Nanobody design against the DNA sulfur modification protein DndE

The nanobody covers a mostly helical surface of DndE from Pseudomonadota, where nonpolar and aromatic side chains lie among a few charged ones, bordered by a short loop and the C-terminal tail. None of these nanobodies has been made or assayed, so all structures and binding effects are computational predictions.

Target sequence: MNTTLQTIDSIKLSEKQKQQLVRLKSKTGIENWNVLCRWALCMSLAEDSIPPVEEIPSDSNVEMSWKVFAGEYADVYLAVLREAYQKQSAHLEGVHFGDFLKLHLNRGISFSLSFPSYKCKGL

Starting nanobody: QLQLVESGGGLVQAGGSMRLSCAASGTIINYLAGWHRQAPGKQRELVAKIFLSVTKYDDSVKGRFTISRDNTKNTVYLQMNSLKVEDTAVYYCAALNPILGLGDYWGQGTQVTVSS

In silico complex, binder last:
Amino acid sequence: MNTTLQTIDSIKLSEKQKQQLVRLKSKTGIENWNVLCRWALCMSLAEDSIPPVEEIPSDSNVEMSWKVFAGEYADVYLAVLREAYQKQSAHLEGVHFGDFLKLHLNRGISFSLSFPSYKCKGL
Amino acid sequence: QLQLVESGGGLVQAGGSMRLSCAASGTIINYLAGWHRQAPGKQRELVAKIFLSVTKYDDSVKGRFTISRDNTKNTVYLQMNSLKVEDTAVYYCAALNPILGLGDYWGQGTQVTVSS
């Protein structure tokens, strides 16, 4: 029984995601990749809907360990991801936990680009 | 600076219900928020916390208290049912931003008194 090993080692961005985050850095003034990614992840996880399933390549030179990605509150992010995965995985057949994070991150980056810059100040 | 203001406290009889509100001065969608309480002569203790879809409760209030929030109103709630005299305390709203590592922010507290 594999009951407790939903973990994430690293996150490698697609080239598209990298370009989107460069735009987001310019719009928000936020310098750190990991901060932008955490914000994007939270925006997607706050939605009740399941992100669309799609193939997201790992074709950029931007890669972060989970510890760098999640920062000081890594256990909080894992708890949220595991709970969301438990609720949503029945509709996401064949999606591993790490891919689940990638789907939410991808949708969250798109959400963040659509918001007016004044919403980012609450970050 | 995020500002937090509690309301809804007061006097209630044992077995009764009460709802506390915590109004935030800005967007709280990405905040870890919670309620703490401090009874006279005791240390402040966590009652409940919420981050996105995840909630956690102190064992003494499980099944009786429910934390929730309304992101459009930037408000966190604590619904307290089946109140007991030992729930008497000053209740504090607290929040922190786990994305930026900012906080803790605290309200000034609201008194809840449960009479027998």

Residues are numbered sequentially along each chain, not by an antibody scheme. In the starting design, CDR2 residues Phe51, Leu52 and Val54 together cover target Cys42, Leu45, Val76, Tyr77, Val80 and Glu83. In CDR3, Leu96 and Pro98 rest on target Tyr73, while Asn97 and Leu100 meet target Leu123. Binder Ile99 lies against target Arg38, Trp39, Cys42 and Leu123, and the CDR3 backbone hydrogen-bonds to target Arg38 and Tyr77. Each variant is built on the best design so far, the incumbent, and compared with it.

1. The CDR1 edit p.Tyr31Thr is predicted to impair binding severely. The tyrosine only grazes target Gly122, yet with the smaller threonine the nanobody cannot be placed reliably on the target. So slight a contact does not explain the loss, though the larger side chain may support the shape of the binding loops. The starting design remains the incumbent.

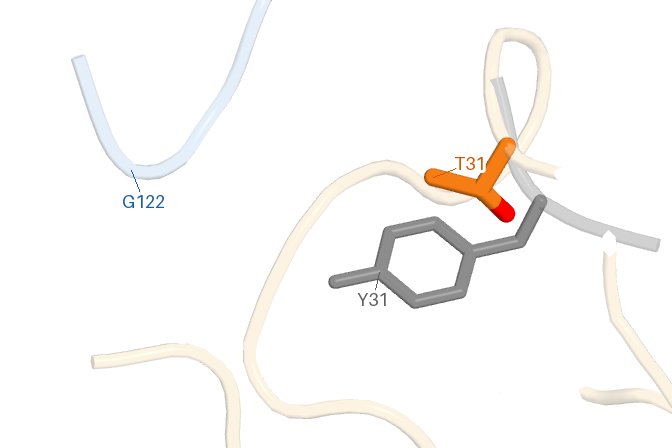
The edit p.Tyr31Thr beside target Gly122, with the old side chain in gray, the new one in orange and the target in blue. Dashes in these pictures mark polar contacts in a single prediction; some don't hold up in repeat predictions, and the text doesn't count them.

2. With p.Leu96Thr in CDR3, the nanobody is expected to be a stronger binder. Threonine keeps leucine's contact with target Tyr73 and adds a hydrogen bond to it, which suggests that a small polar group suits this tyrosine. Binder Leu32 also comes against Tyr73, and binder Val54 reaches target Ala79. This variant becomes the incumbent.

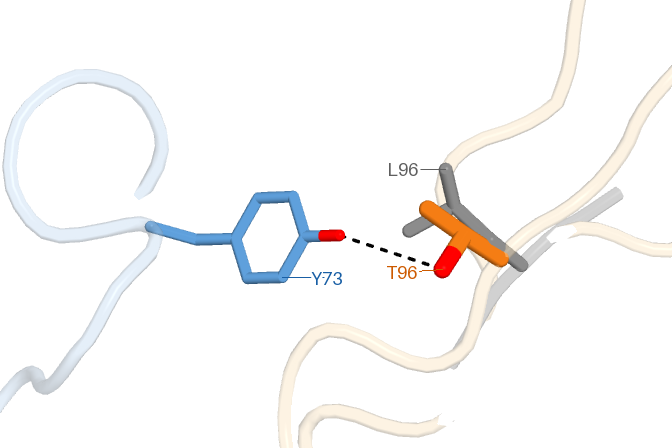
The edit p.Leu96Thr beside target Tyr73.

3. The variant carrying p.Phe51Trp in CDR2 is predicted to bind much more weakly. Both rings touch target Cys42, Val76, Tyr77 and Val80, but the surroundings rearrange. Binder Leu52, Val54 and Leu100 lose target Cys42, Glu83 and Leu123, respectively, while CDR1 gains contact with the tail and binder Ser53 hydrogen-bonds to Glu83. The bulkier indole may fit only at its neighbors' expense, and the edit is dropped.

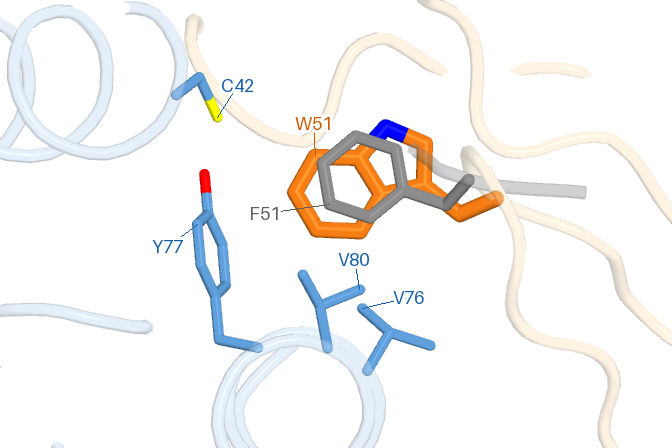
The edit p.Phe51Trp among target Cys42, Val76, Tyr77 and Val80.

4. In CDR1, p.Asn30Leu is predicted to improve binding. Asparagine merely brushes target Trp39 and Cys42, whereas leucine settles against Cys42 and Gly122, and binder Ile29 gains contact with target Ala46. A hydrophobic side chain probably suits this largely nonpolar patch better than an amide, which is costly to strip of water. The edit joins Thr96 in the incumbent.

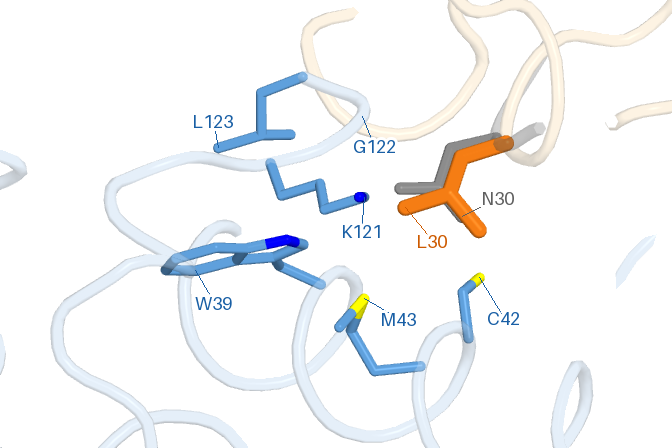
The edit p.Asn30Leu near target Trp39, Cys42, Met43 and the tail around Gly122.

5. The CDR2 edit p.Ser53Tyr leaves predicted binding about the same. Serine sits at the fringe of target Val80, Glu83 and Lys87. Tyrosine lies against target Leu45, Val80, Glu83 and Ala84 and hydrogen-bonds to the Leu45 backbone, but binder Leu52 loses target Cys42, which may offset the gain. The bond from binder Thr96 to target Tyr73, which comes and goes between models, reappears. Ser53 stays.

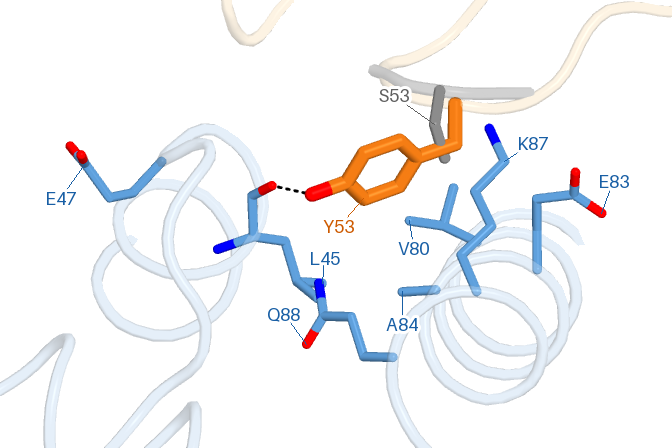
The edit p.Ser53Tyr with nearby target residues, including Leu45, Val80, Glu83 and Ala84.

6. Together, p.Thr27Ala and p.Leu30Asp in CDR1 are expected to make a far weaker binder. Position 27 gives up a faint contact with target Gly122. Aspartate loses leucine's packing against target Cys42 and Gly122 and only skims the tail, and binder Ile29 leaves target Ala46. Charge on a nonpolar patch is a likely cause, in line with variant 4, although the edits are not separated. Neither is kept.

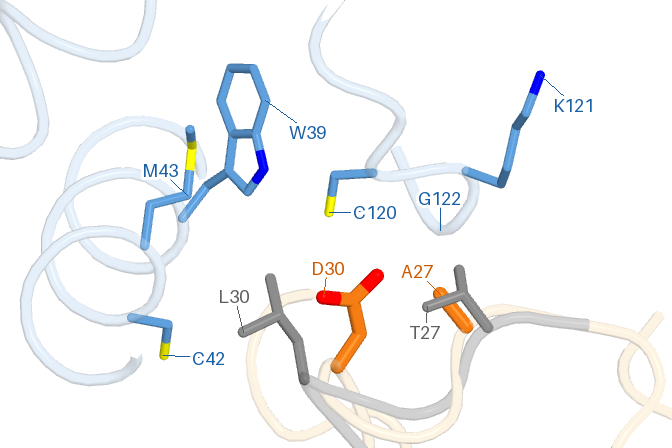
The edits p.Thr27Ala and p.Leu30Asp near target Trp39, Cys42, Met43 and Cys120 to Gly122.

7. The CDR3 pair p.Asn97Phe and p.Gly101Trp is predicted to impair binding greatly. In the incumbent, Asn97 lightly touches target Gly122 and Leu123, and Gly101 lightly touches target Tyr73. With both aromatics present, no dependable binding arrangement emerges. The rings may crowd or reshape CDR3, but the loss cannot be assigned to either, and both are discarded.

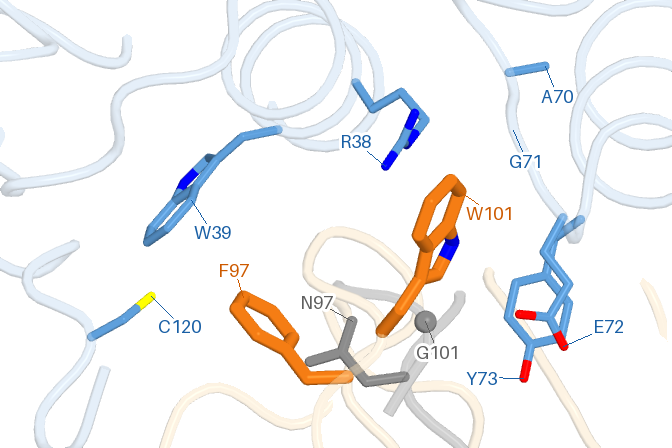
The edits p.Asn97Phe and p.Gly101Trp near target Arg38, Trp39, Ala70 to Tyr73 and Cys120.

8. With p.Tyr31Arg in CDR1, the nanobody is predicted to bind about as tightly as the incumbent. Arginine turns tyrosine's marginal contacts with target Gly122 and Leu123 into hydrogen bonds to their backbone. Such bonds may be worth little at an exposed chain end, where water competes. Alongside variant 1, this suggests that size matters more here than an aromatic ring. Tyr31 is retained.

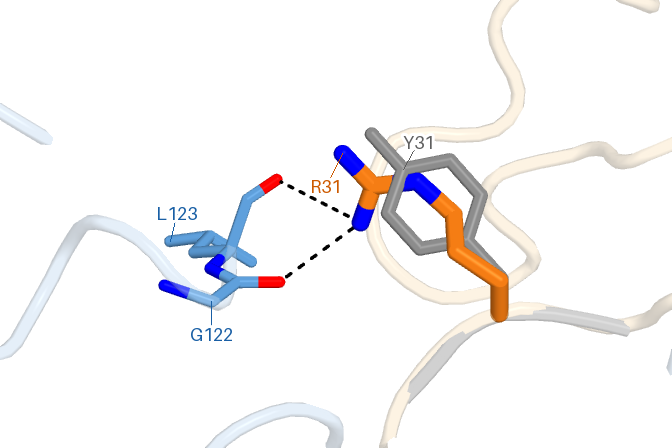
The edit p.Tyr31Arg beside target Gly122 and Leu123.

9. The edit p.Lys56Ser in CDR2 has essentially no effect on predicted binding. Neither residue makes a lasting contact with the target, so the length and charge of lysine appear to matter little here. The incumbent is unchanged.

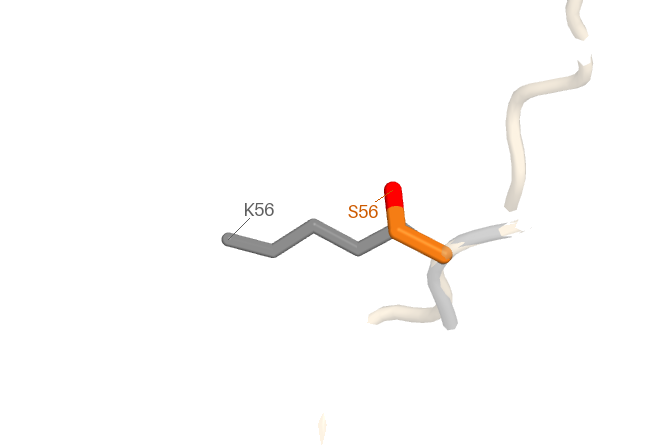
The edit p.Lys56Ser, with no target residue close enough to be drawn.

10. The variant with p.Pro98Phe in CDR3 is predicted to bind more weakly. Proline rests on target Tyr73, and its backbone hydrogen-bonds to target Tyr77. Phenylalanine touches both tyrosines and target Val76 but lacks that bond. Binder Leu32 and Thr96 lose their packing against Tyr73, and binder Phe51 loses Tyr77. New contacts from binder Leu30 and Leu100 to target Trp39, and from binder Ile99 to Tyr77, apparently do not compensate. Proline's compact, rigid ring probably helps organize this region, and it stays.

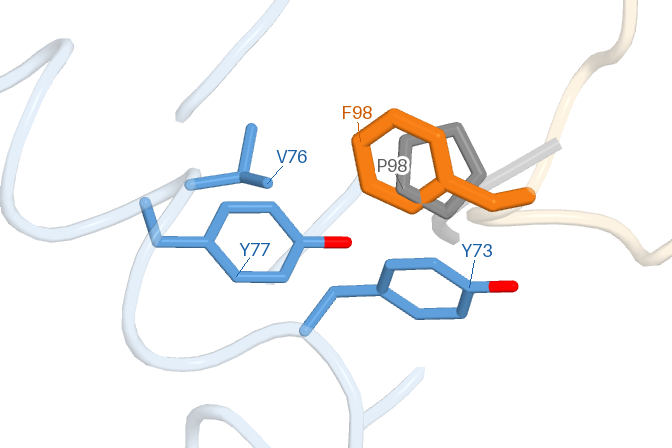
The edit p.Pro98Phe against target Tyr73, Val76 and Tyr77.

11. Combining p.Ser53Thr in CDR2 with p.Gly101Asp in CDR3 is expected to give a binder of similar strength. Threonine remains peripheral, just reaching target Glu83. Where glycine only grazes target Tyr73, aspartate forms a salt bridge with target Arg38 but also approaches the negatively charged target Glu72. Binder Ile99 gains target Val35, while binder Ile29 and Leu52 lose target Ala46 and Cys42, respectively. The gains and costs may cancel, and neither edit is carried forward.

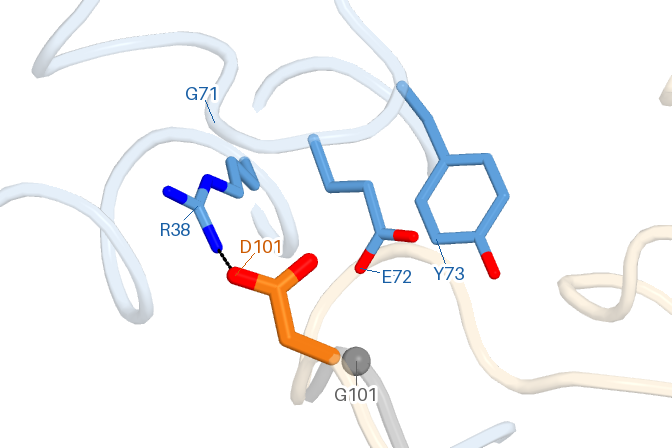
The edit p.Gly101Asp near target Arg38, Gly71, Glu72 and Tyr73.

12. The edits p.Thr27Val in CDR1 and p.Leu100Trp in CDR3 are predicted to impair binding sharply. Valine loses threonine's light touch on target Gly122. Tryptophan gives up leucine's packing against target Leu123 and scarcely reaches target Tyr118. The nanobody shifts on the surface, with binder Ile99 also losing Leu123 and binder Leu52 losing target Cys42. Excess bulk beside the tail is a plausible cause, though the valine may contribute. Both edits are dropped.

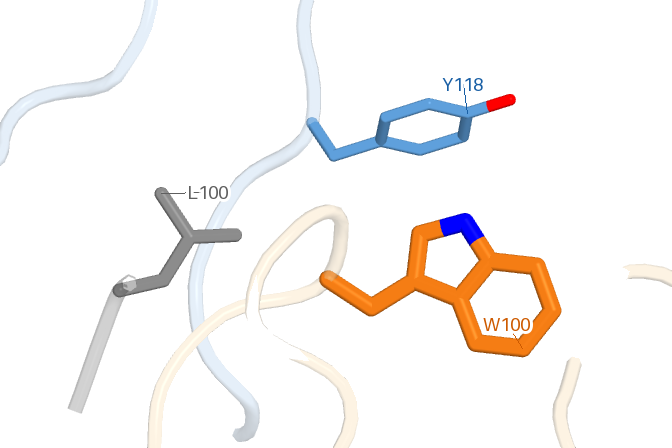
The edit p.Leu100Trp near target Tyr118, with the old binder laid onto the new pose.

13. With p.Phe51Leu in CDR2, the nanobody is expected to be a much weaker binder. Leucine keeps the contacts with target Val76 and Val80 but not those with Cys42 and Tyr77, and binder Ile99 separates from target Leu123. The cost may come partly from this disturbance spreading to CDR3. Phe51 stays.

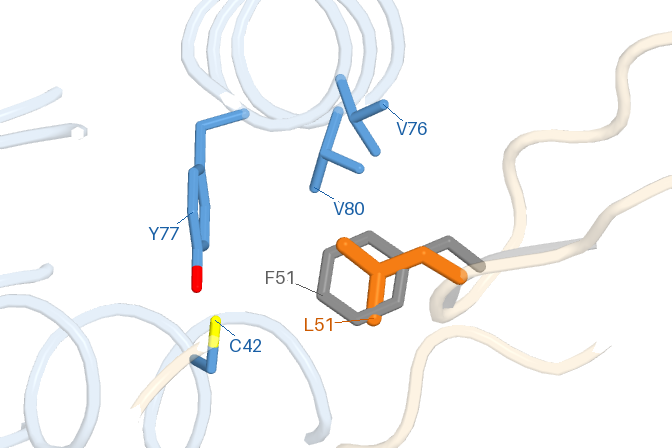
The edit p.Phe51Leu among target Cys42, Val76, Tyr77 and Val80.

14. The variant combining p.Ile29Leu in CDR1 with p.Gly101Glu in CDR3 is predicted to bind more tightly. Position 29 trades packing against target Ala46 for a slight contact with target Gly122. Like aspartate in variant 11, glutamate forms a salt bridge with target Arg38 near the like charge of target Glu72, and binder Ile99 again gains target Val35. Being one methylene longer, glutamate also hydrogen-bonds to the Glu72 backbone and lies against target Tyr73, which glycine hardly reaches. That reach may explain the gain, but neither edit is tried alone. Both enter the incumbent.

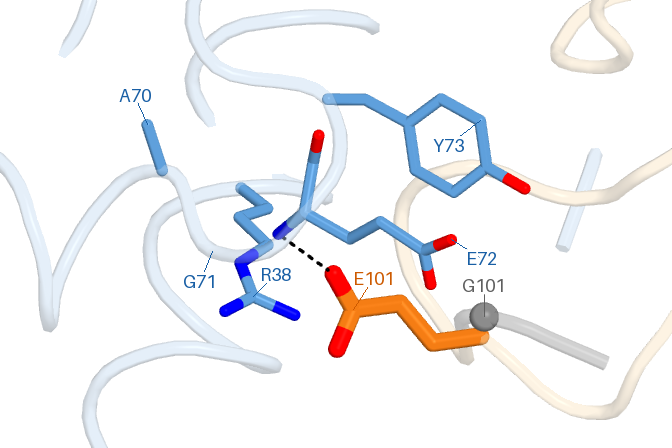
The edit p.Gly101Glu near target Arg38 and Ala70 to Tyr73.

15. In CDR2, p.Val54Ile is predicted to leave binding much as it is. Both side chains contact target Ala79, Val80 and Glu83, so the extra carbon finds no new partner. The incumbent keeps valine.

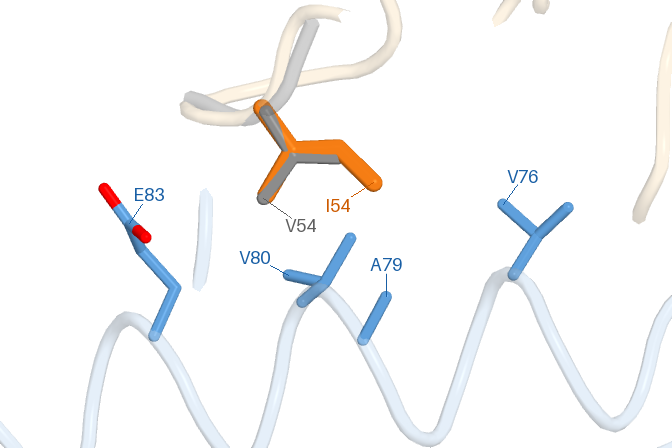
The edit p.Val54Ile beside target Val76, Ala79, Val80 and Glu83.

16. At the same position, p.Val54Arg is expected to make neither a stronger nor a weaker binder. Arginine covers the same target residues as valine, presumably with its aliphatic stem, and forms no salt bridge with target Glu83. Binder Phe51 loses target Cys42 and binder Leu52 loses target Val80, while binder Thr96 regains its hydrogen bond. The edit is not adopted.

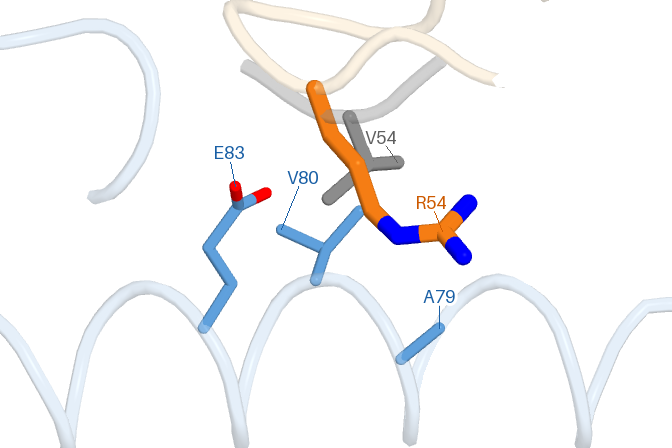
The edit p.Val54Arg beside target Ala79, Val80 and Glu83.

17. The CDR2 edit p.Phe51Val makes little difference to predicted binding. Like leucine in variant 13, valine keeps target Val76 and Val80 and loses Cys42 and Tyr77, so its own contacts do not explain the different outcome. Here, however, binder Ile99 holds on to target Leu123, and binder Thr96 hydrogen-bonds to target Tyr73. The nanobody also now carries Leu29 and Glu101, which might make it more tolerant. The incumbent stands.

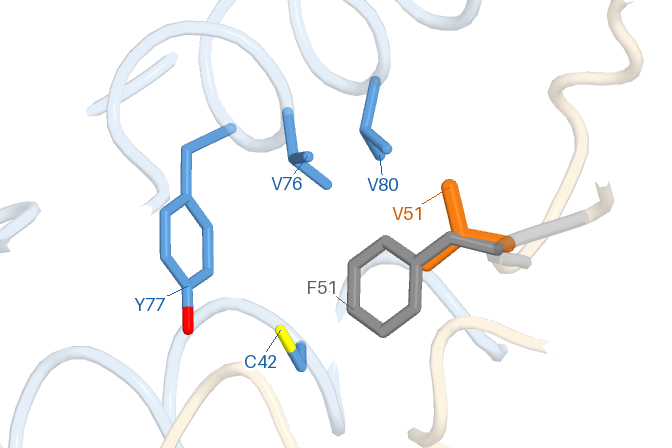
The edit p.Phe51Val among target Cys42, Val76, Tyr77 and Val80.

The best design overall is variant 14, which carries p.Ile29Leu, p.Asn30Leu, p.Leu96Thr and p.Gly101Glu. It is predicted to bind far more tightly than the starting nanobody, and its interface is modelled with confidence.

Final nanobody: QLQLVESGGGLVQAGGSMRLSCAASGTILLYLAGWHRQAPGKQRELVAKIFLSVTKYDDSVKGRFTISRDNTKNTVYLQMNSLKVEDTAVYYCAATNPILELGDYWGQGTQVTVSS

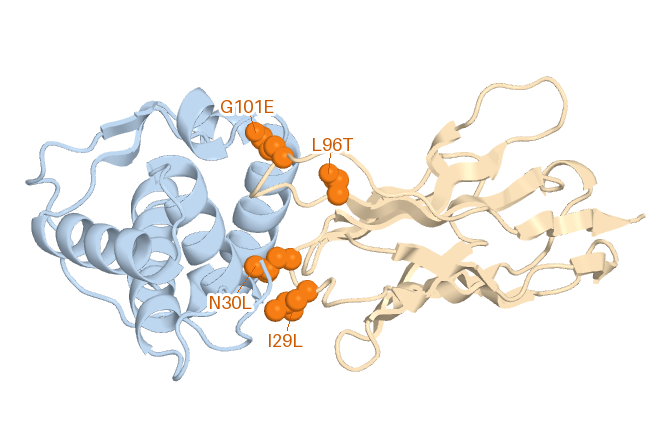
The final complex, with the target in pale blue, the binder in pale orange and the side chains that differ from the start as orange spheres.

The predictions favor a binder that covers the nonpolar helical surface with moderately sized hydrophobic side chains: Leu30 against target Cys42 and Met43, Phe51 and Leu52 around target Val80, and Ile99 against target Val35, Trp39 and Cys42. In CDR3 they also favor threonine at 96 beside target Tyr73, proline at 98 with its backbone bond to target Tyr77, and Ile99 and Leu100 holding target Leu123. Glutamate at binder position 101, reaching target Arg38 and the adjacent loop, is favored in company with Leu29.

Binder positions 53, 54 and 56 accept the replacements tried without predicted gain, and position 31 accepts tyrosine or arginine but not threonine. At 51, the predictions argue against tryptophan and leucine, although valine is tolerated in the final design. They also disfavor phenylalanine at 98 and, on the less certain evidence of paired edits, a negative charge at 30 and large aromatics at 97, 100 and 101. Added contacts tend not to help when they displace the packing already there.